Q: What is the target?

A: It is a ricin B lectin domain-containing protein from the fungus Botryobasidium botryosum, possibly just one domain of it. The binder is a nanobody. Every structure and binding outcome here is a prediction, with nothing measured.

Q: Here is the target sequence: MSIPANSTTSYLQVNSPDNRILNVTVYDGKPTLCVNDGTSGTKWTITLLPQNQFVDGKMYYTLKADDNSYLCPAPAGAGINLQHRTDFAYPWYLDQVSGGAYRIVDNVSTLAVGILNVNGIQLVSCDKGLVFRLLPTQVPS

And here is the starting nanobody: QVQLVESGGGLVQAGGSLRLSCAASGSIASAKFVGWYRQAPGKQRELVAAIILRKIIEYADSVKGRFTLSRDNAKNTVYLQMNSLKPEDTAVYYCNVHLGTYYWGQGTQVTVSS

This is the structural model for those sequences.
Amino acid sequence: MSIPANSTTSYLQVNSPDNRILNVTVYDGKPTLCVNDGTSGTKWTITLLPQNQFVDGKMYYTLKADDNSYLCPAPAGAGINLQHRTDFAYPWYLDQVSGGAYRIVDNVSTLAVGILNVNGIQLVSCDKGLVFRLLPTQVPS
Amino acid sequence: QVQLVESGGGLVQAGGSLRLSCAASGSIASAKFVGWYRQAPGKQRELVAAIILRKIIEYADSVKGRFTLSRDNAKNTVYLQMNSLKPEDTAVYYCNVHLGTYYWGQGTQVTVSS
Repeated sequence: MSIPANSTTSYLQVNSPDNRILNVTVYDGKPTLCVNDGTSGTKWTITLLPQNQFVDGKMYYTLKADDNSYLCPAPAGAGINLQHRTDFAYPWYLDQVSGGAYRIVDNVSTLAVGILNVNGIQLVSCDKGLVFRLLPTQVPS
Repeated sequence: QVQLVESGGGLVQAGGSLRLSCAASGSIASAKFVGWYRQAPGKQRELVAAIILRKIIEYADSVKGRFTLSRDNAKNTVYLQMNSLKPEDTAVYYCNVHLGTYYWGQGTQVTVSS
């Protein structure tokens, strides 16, 4: 439930009654971000970046999907799209909004990962961003 | 409100060097993102190099070790030094800066002949 201190692998579950999970799935031959009902899920490697790299004193994380690609913004004129790159480890801010629940924030744009329209995962205003819980990928025996 | 003007593109032989400049019409010292994109004919625009959150410098794998991003605060100018150029570096190069929103330059053509 808490923010990892180093590197961990987690599912990212939407903090809502329907327990949707942030996934990367293949649609039309391309990796596509979506949320679904949690029947399958992308395992995210969440890695804390060294804090001495940042002047604001905040902790930043990379988000690497299990296809080894990093989640990144794709800046365009009017809006902020999201992309996956193997060669660009973008720093994300995990903004705690309640106990164990976080928004995924791009502190460059001050926008958060969210849903635009029914199917689009995109950066949105932070008050409309999805809120996620970190779920362990291994159940203790 | 900020205007960006790229310059320094041109025709160069493979193995050669160019330095691209991006001159801003106002201060970019507080920009949280300063970077270069490129777009080859028939391809999507791709990120080449960026300074993120004013400190982290990242490069695409295809240019690491050959390209160097830097800036001159006194001139509000960002540079991309491009060494050991290859024909696959041929593209229009765009400057991009985030100050409340993203600003783009008009682009400068780089053509690398074999």

Where is the site?

A: Mostly on loops. Numbering runs sequentially along each chain, without an antibody scheme. The binder's CDR2 meets target Gln53, Phe54, Val55, Tyr60, Phe88, Tyr90 and Pro91. CDR1 and CDR3 reach target Val108, while the framework touches target Pro75 and Asp87. Each design changes the parent, meaning the best nanobody so far.

Q: Is K55S+E58A expected to enhance or reduce affinity?

A: It is expected to enhance it greatly. In CDR2, Lys55 hydrogen-bonds to the backbone of target Asn52 and lies against Gln53 and Val55, whereas serine only grazes target Phe54 and Val55. Ala58 keeps the glutamate's contact with target Phe88. Shedding charged side chains beside a largely nonpolar surface may help, though neither change is isolated. This design becomes the parent.

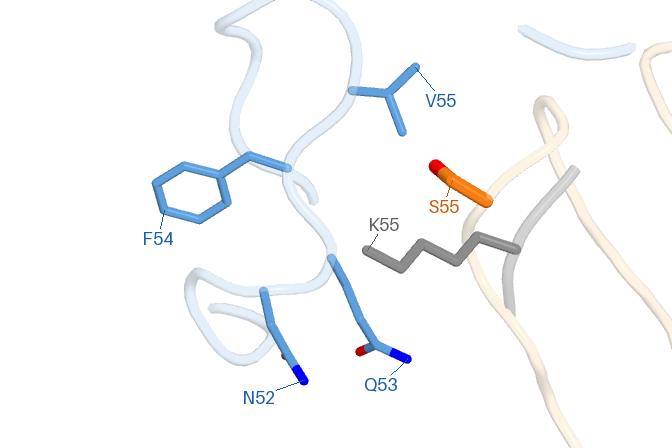
K55S beside target Asn52, Gln53, Phe54 and Val55, with the old side chain gray, the new one orange and target residues blue. Only one of the repeated predictions is pictured each time, with dashes for its possible hydrogen bonds; a bond that most other predictions lack is treated as absent in the text.

Q: After S55P+I56M, does predicted binding go down?

A: Yes, it goes down. Pro55 rests on target Gln53 and Phe54. The parent's Ile56 touches target Leu49, Gln53, Val55, Tyr60 and Pro91; methionine packs against Phe54 and Pro91 and forms a backbone hydrogen bond with Gln53. Proline may constrain CDR2 awkwardly, but either change could be responsible.

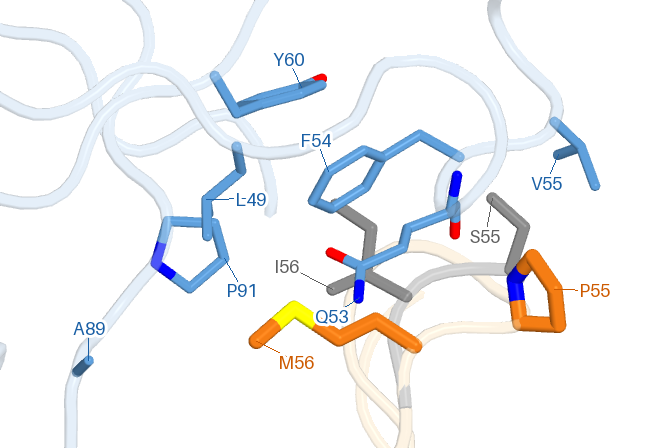
S55P and I56M near target Gln53, Phe54, Val55 and Pro91.

Q: True or false: K32I+I57L would boost affinity.

A: False; predicted affinity falls sharply. No reliable bound arrangement emerges, so the new contacts are unknown. In the parent, CDR1's Lys32 lies against target Val108, while CDR2's Ile57 only brushes target Gln53. That makes losing the lysine the likelier cause.

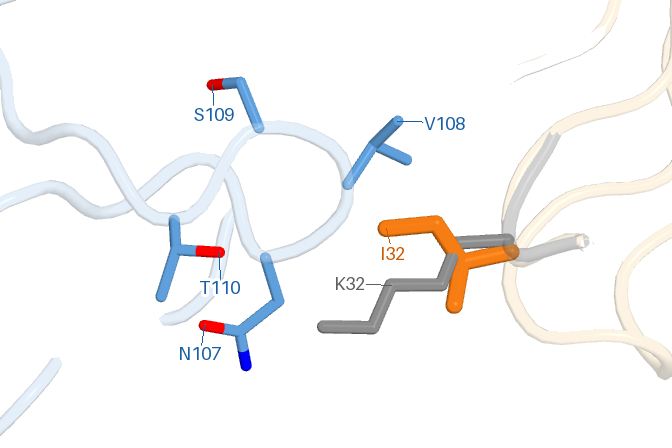
K32I laid onto the parent's pose, near target Asn107, Val108 and Ser109.

Q: How does S55V+A58E affect recognition of the target?

A: Predicted recognition is essentially the same, so the parent stays. Val55 settles against target Gln53 and Phe54, and Glu58 touches target Phe88 just as alanine does. Since the glutamate can return without a net cost, the earlier gain may owe more to removing Lys55, unless valine compensates here.

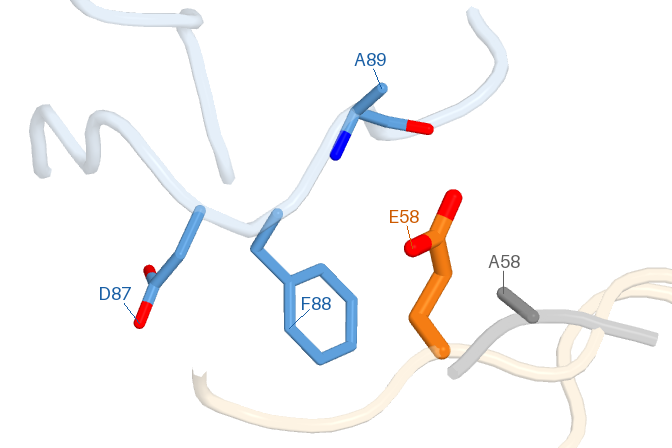
A58E beside target Asp87, Phe88 and Ala89.

Q: True or false: compared with the parent, I52Q+Y59F changes binding very little.

A: False; modelled binding deteriorates badly. CDR2's Ile52 sits against target Phe88, Tyr90 and Pro91, and glutamine keeps only Tyr90. Binder position 59 skims target Asp87 with either ring. A polar amide probably suits that cluster of target rings poorly.

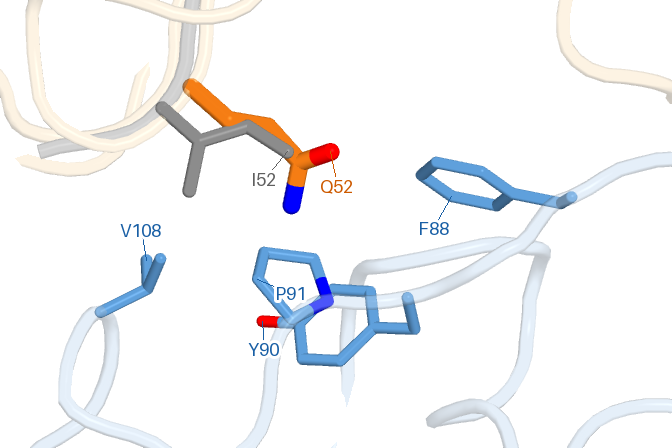
I52Q facing target Phe88, Tyr90 and Pro91.

Q: Should L53I+Y102F raise or lower affinity?

A: It is expected to lower it. CDR2's Leu53 spans target Val55, Tyr60, Asn107 and Val108, but isoleucine, which branches nearer the backbone, reaches only the last two. In CDR3, Phe102 keeps target Gly77 and trades Val108 for Ala78. Either loss could matter.

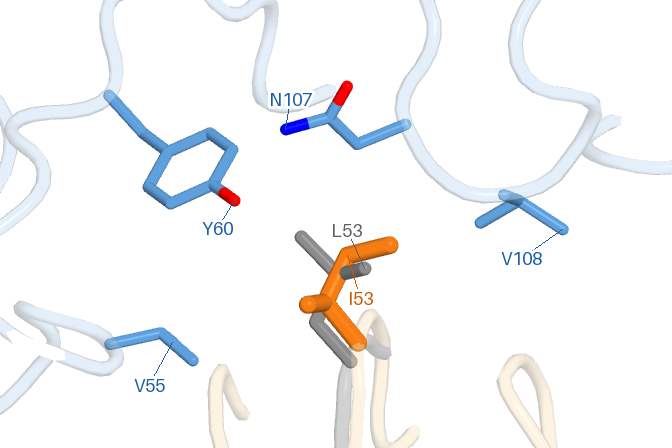
L53I among target Val55, Tyr60, Asn107 and Val108.

Q: Does binding drop after V34L+R54G?

A: No, it is predicted to stay level, and the parent is kept. Position 34 in CDR1 has no lasting target contact with either side chain. In CDR2, glycine gives up only Arg54's faint touch on target Asp56. Both positions seem peripheral.

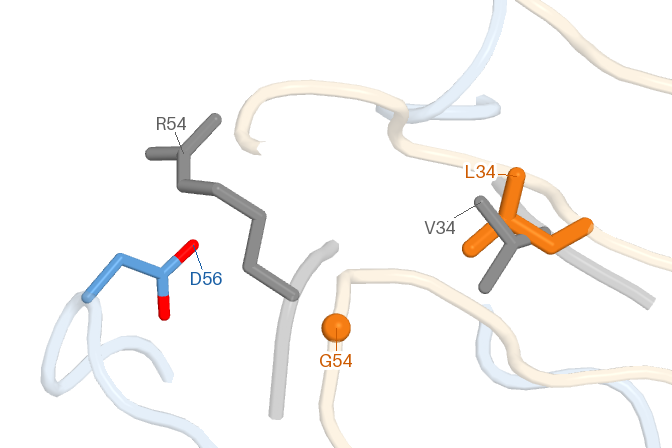
R54G and V34L, shown with target Asp56.

Q: True or false: K32I+S55I would strengthen binding.

A: False; computed binding is much weaker, and the complex is too uncertain to read contacts from. The changes replace Lys32, on target Val108, and Ser55, near target Phe54 and Val55. Both designs carrying K32I lose a dependable pose, which points toward the lysine without isolating it.

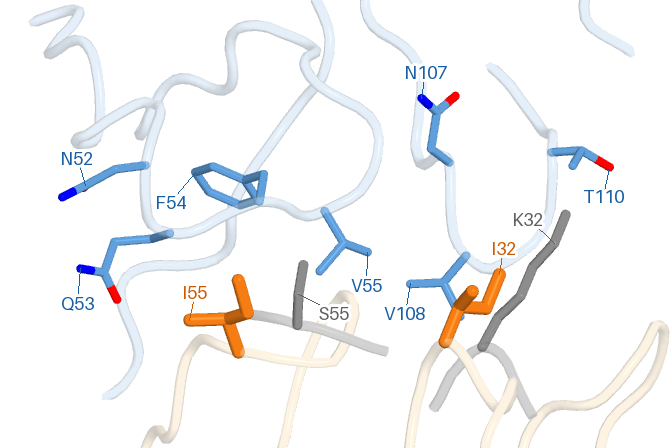
K32I and S55I, shown with target Phe54, Val55, Asn107 and Val108.

Q: What does I52F+I56Q do to recognition?

A: Predicted recognition suffers heavily. Phe52 still meets target Phe88, Tyr90 and Pro91. Gln56 hydrogen-bonds to target Gln53 and touches Phe54, but gives up isoleucine's contacts with Leu49, Val55, Tyr60 and Pro91. The new hydrogen bonds may not repay the lost nonpolar packing, and the ring at binder position 52 may fit less well.

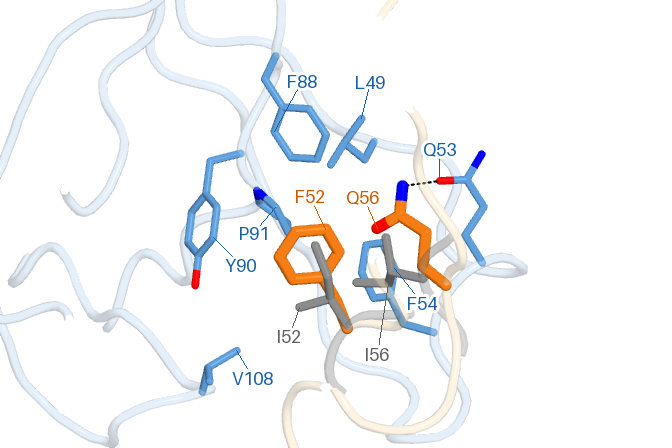
I52F and I56Q near target Gln53, Phe54, Phe88, Tyr90 and Pro91.

Q: True or false: L53Y+S55L makes little difference to binding.

A: False; predicted binding deteriorates. Tyr53 retains target Val55 and Tyr60 but loses leucine's hold on Asn107 and Val108. Leu55 rests on target Val55, which serine only grazes. The flat tyrosine ring may fit less well than leucine between these target loops.

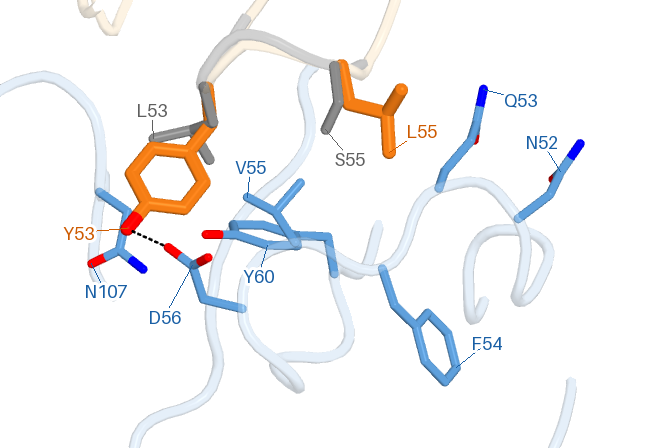
L53Y and S55L near target Val55, Tyr60 and Asn107.

Q: Is I52L+L53W expected to help or hurt affinity?

A: It is expected to hurt it greatly. Leu52 keeps target Phe88, Tyr90 and Pro91. Trp53 adds target Phe54 and Asp56 but loses Val108, as does binder Phe33. Binder Arg54 gains hydrogen bonds to target Asn52 and Gln53. The bulky tryptophan plausibly forces its neighbours to rearrange.

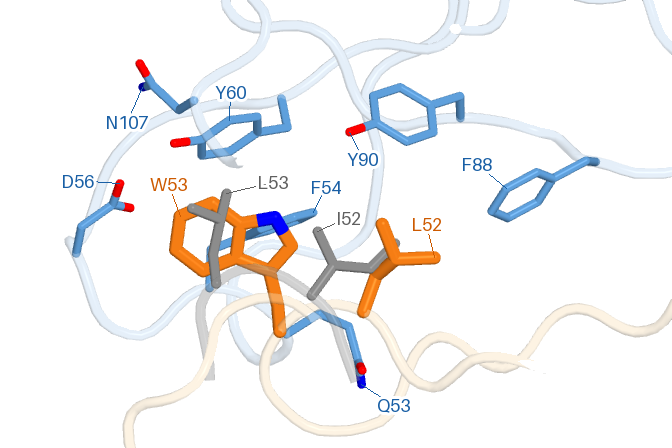
I52L and L53W near target Phe54, Tyr60, Phe88, Tyr90 and Asn107.

Q: With F33Y+L53R, does binding go down?

A: Yes, steeply in the prediction, with no trustworthy placement of the binder. In the parent, CDR1's Phe33 and CDR2's Leu53 both touch target Val108. Adding a hydroxyl and a charge beside that nonpolar side chain may be costly.

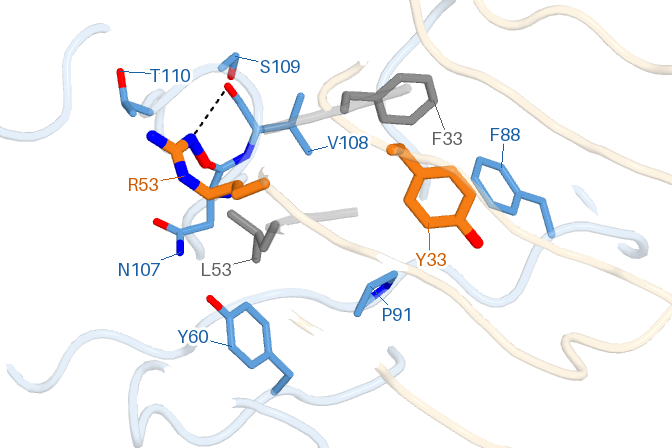
F33Y and L53R, shown with target Tyr60, Pro91, Asn107 and Val108.

Q: True or false: F33G+L53N would increase affinity.

A: False; expected affinity drops a long way, and the binding mode is unresolved. Glycine removes the ring that meets target Val108. Asparagine is about leucine's size but polar, probably a poor match for target Val55, Tyr60 and Val108.

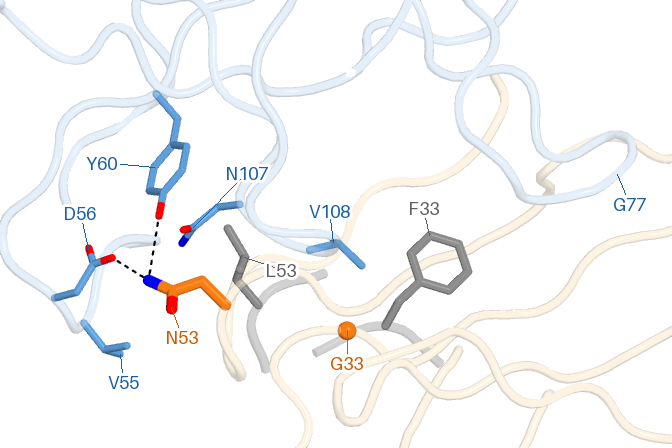
F33G and L53N, shown with target Val55, Tyr60, Asn107 and Val108.

Q: How well does the binder recognise the target with S55I+I56V?

A: Less well, by prediction. Ile55 makes fuller contact than serine, covering target Gln53, Phe54 and Val55. The shorter Val56 touches target Gln53 and Phe54 but no longer reaches Leu49, Val55, Tyr60 or Pro91. Binder position 56 may need more length.

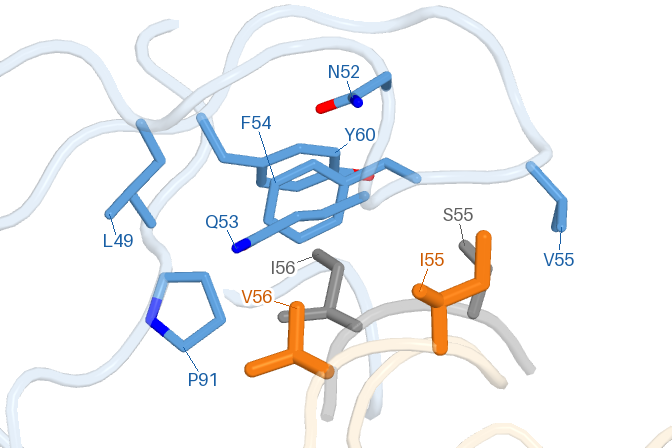
S55I and I56V near target Gln53, Phe54, Val55 and Pro91.

Q: True or false: L53Y+Y102L leaves binding nearly unchanged.

A: False; computed binding deteriorates sharply. This time Tyr53 keeps all of leucine's partners, adds target Pro91 and hydrogen-bonds to the backbone of target Asn107. Binder Arg54 also gains a salt bridge to target Asp56. Those gains don't explain the result. Leu102 exchanges target Gly77 and Val108 for Ala78, so losing the CDR3 tyrosine may contribute.

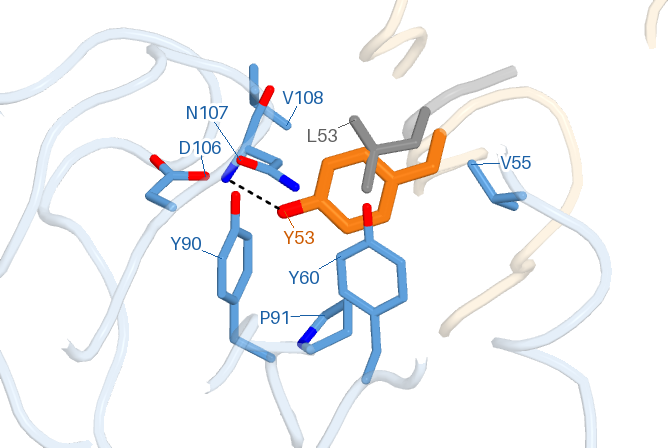
L53Y among target Val55, Tyr60, Pro91, Asn107 and Val108.

Q: Is I52W+S55K likely to enhance or reduce affinity?

A: It is predicted to reduce it greatly. Trp52 still touches target Phe88, Tyr90 and Pro91, and Lys55 lies along target Gln53, Phe54 and Val55, but the binder shifts position. Tryptophan may be too large, and the returning lysine may undo the earlier gain.

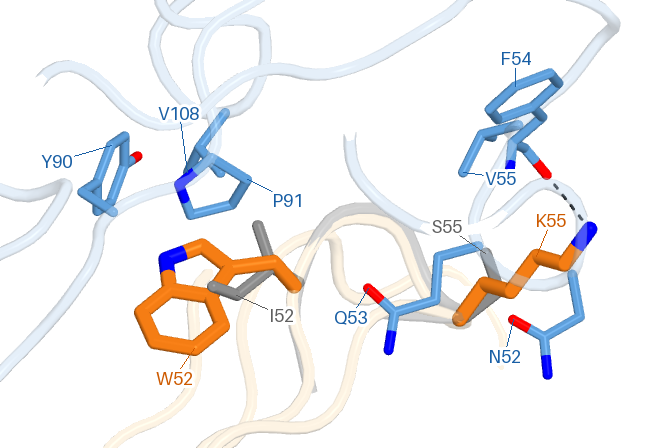
I52W and S55K near target Gln53, Phe54, Val55, Tyr90 and Pro91.

Q: Does F33Y+L53S weaken binding?

A: Yes, predicted binding is far weaker, with no convincing complex to inspect. Small, polar serine probably cannot fill leucine's place between target Val55, Tyr60 and Val108. Binder Phe33, also on Val108, changes in every design with a polar replacement of this kind, so their effects remain entangled.

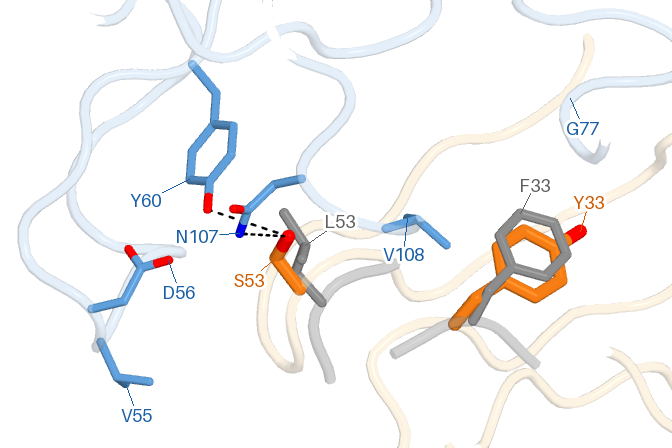
F33Y and L53S, shown with target Val55, Tyr60, Asn107 and Val108.

Q: True or false: S30G+I56M would boost affinity.

A: True, predicted affinity goes up, and both changes are kept. Position 30 in CDR1 has no stable target contact before or after. Met56 trades isoleucine's wider spread for target Phe54 and Pro91. Binder Leu53 gains those same partners while losing Val55, and binder Ser55 hydrogen-bonds to the backbone of target Gln53. Flexible methionine may let CDR2 settle better, though glycine could contribute indirectly. This also casts suspicion on the proline in S55P+I56M.

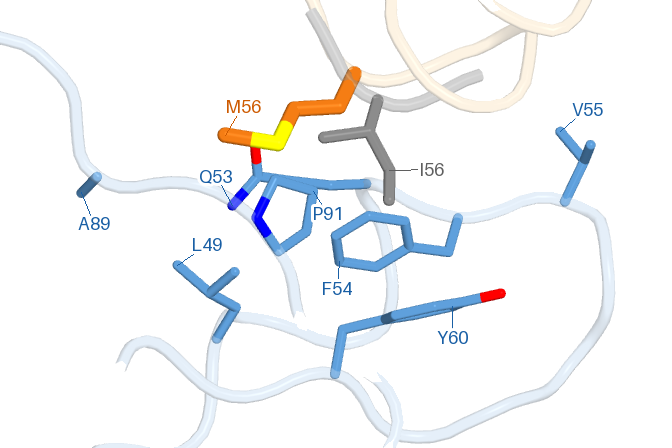
I56M near target Gln53, Phe54, Tyr60 and Pro91.

Q: Which design is best overall?

A: The one carrying S30G+K55S+I56M+E58A. It is predicted to bind far better than the starting nanobody, with moderate confidence in its interface.

Its sequence is: QVQLVESGGGLVQAGGSLRLSCAASGSIAGAKFVGWYRQAPGKQRELVAAIILRSMIAYADSVKGRFTLSRDNAKNTVYLQMNSLKPEDTAVYYCNVHLGTYYWGQGTQVTVSS

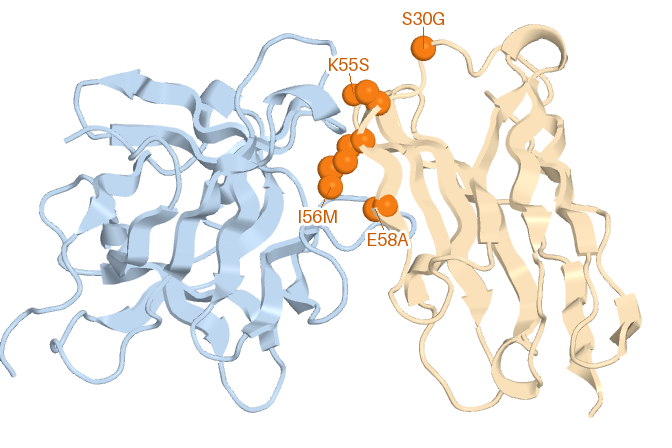
The final complex, with the target pale blue, the binder pale orange and side chains that differ from the start as orange spheres.

Q: What does this target want from a binder?

A: The predictions favor a nonpolar CDR2 of moderate bulk: Ile52 against target Phe88, Tyr90 and Pro91; Leu53 bridging target Phe54, Tyr60, Pro91, Asn107 and Val108; and Met56 on target Phe54 and Pro91. Binder position 55 does well with small, uncharged serine and appears to tolerate valine, while position 58 accepts alanine or glutamate.

They also favor keeping binder Lys32, which in the final design touches target Val108 and hydrogen-bonds to the backbone of Asn107, along with binder Phe33 and Tyr102. Binder His98 on target Val108 and Ser109, Tyr37 on target Pro75, and Leu47 on target Phe88 support the interface but are never varied.

The predictions disfavor polar or aromatic replacements at binder positions 52 and 53, lysine or proline at 55, and valine or glutamine at 56. Because the changes come in pairs, each preference is an inference.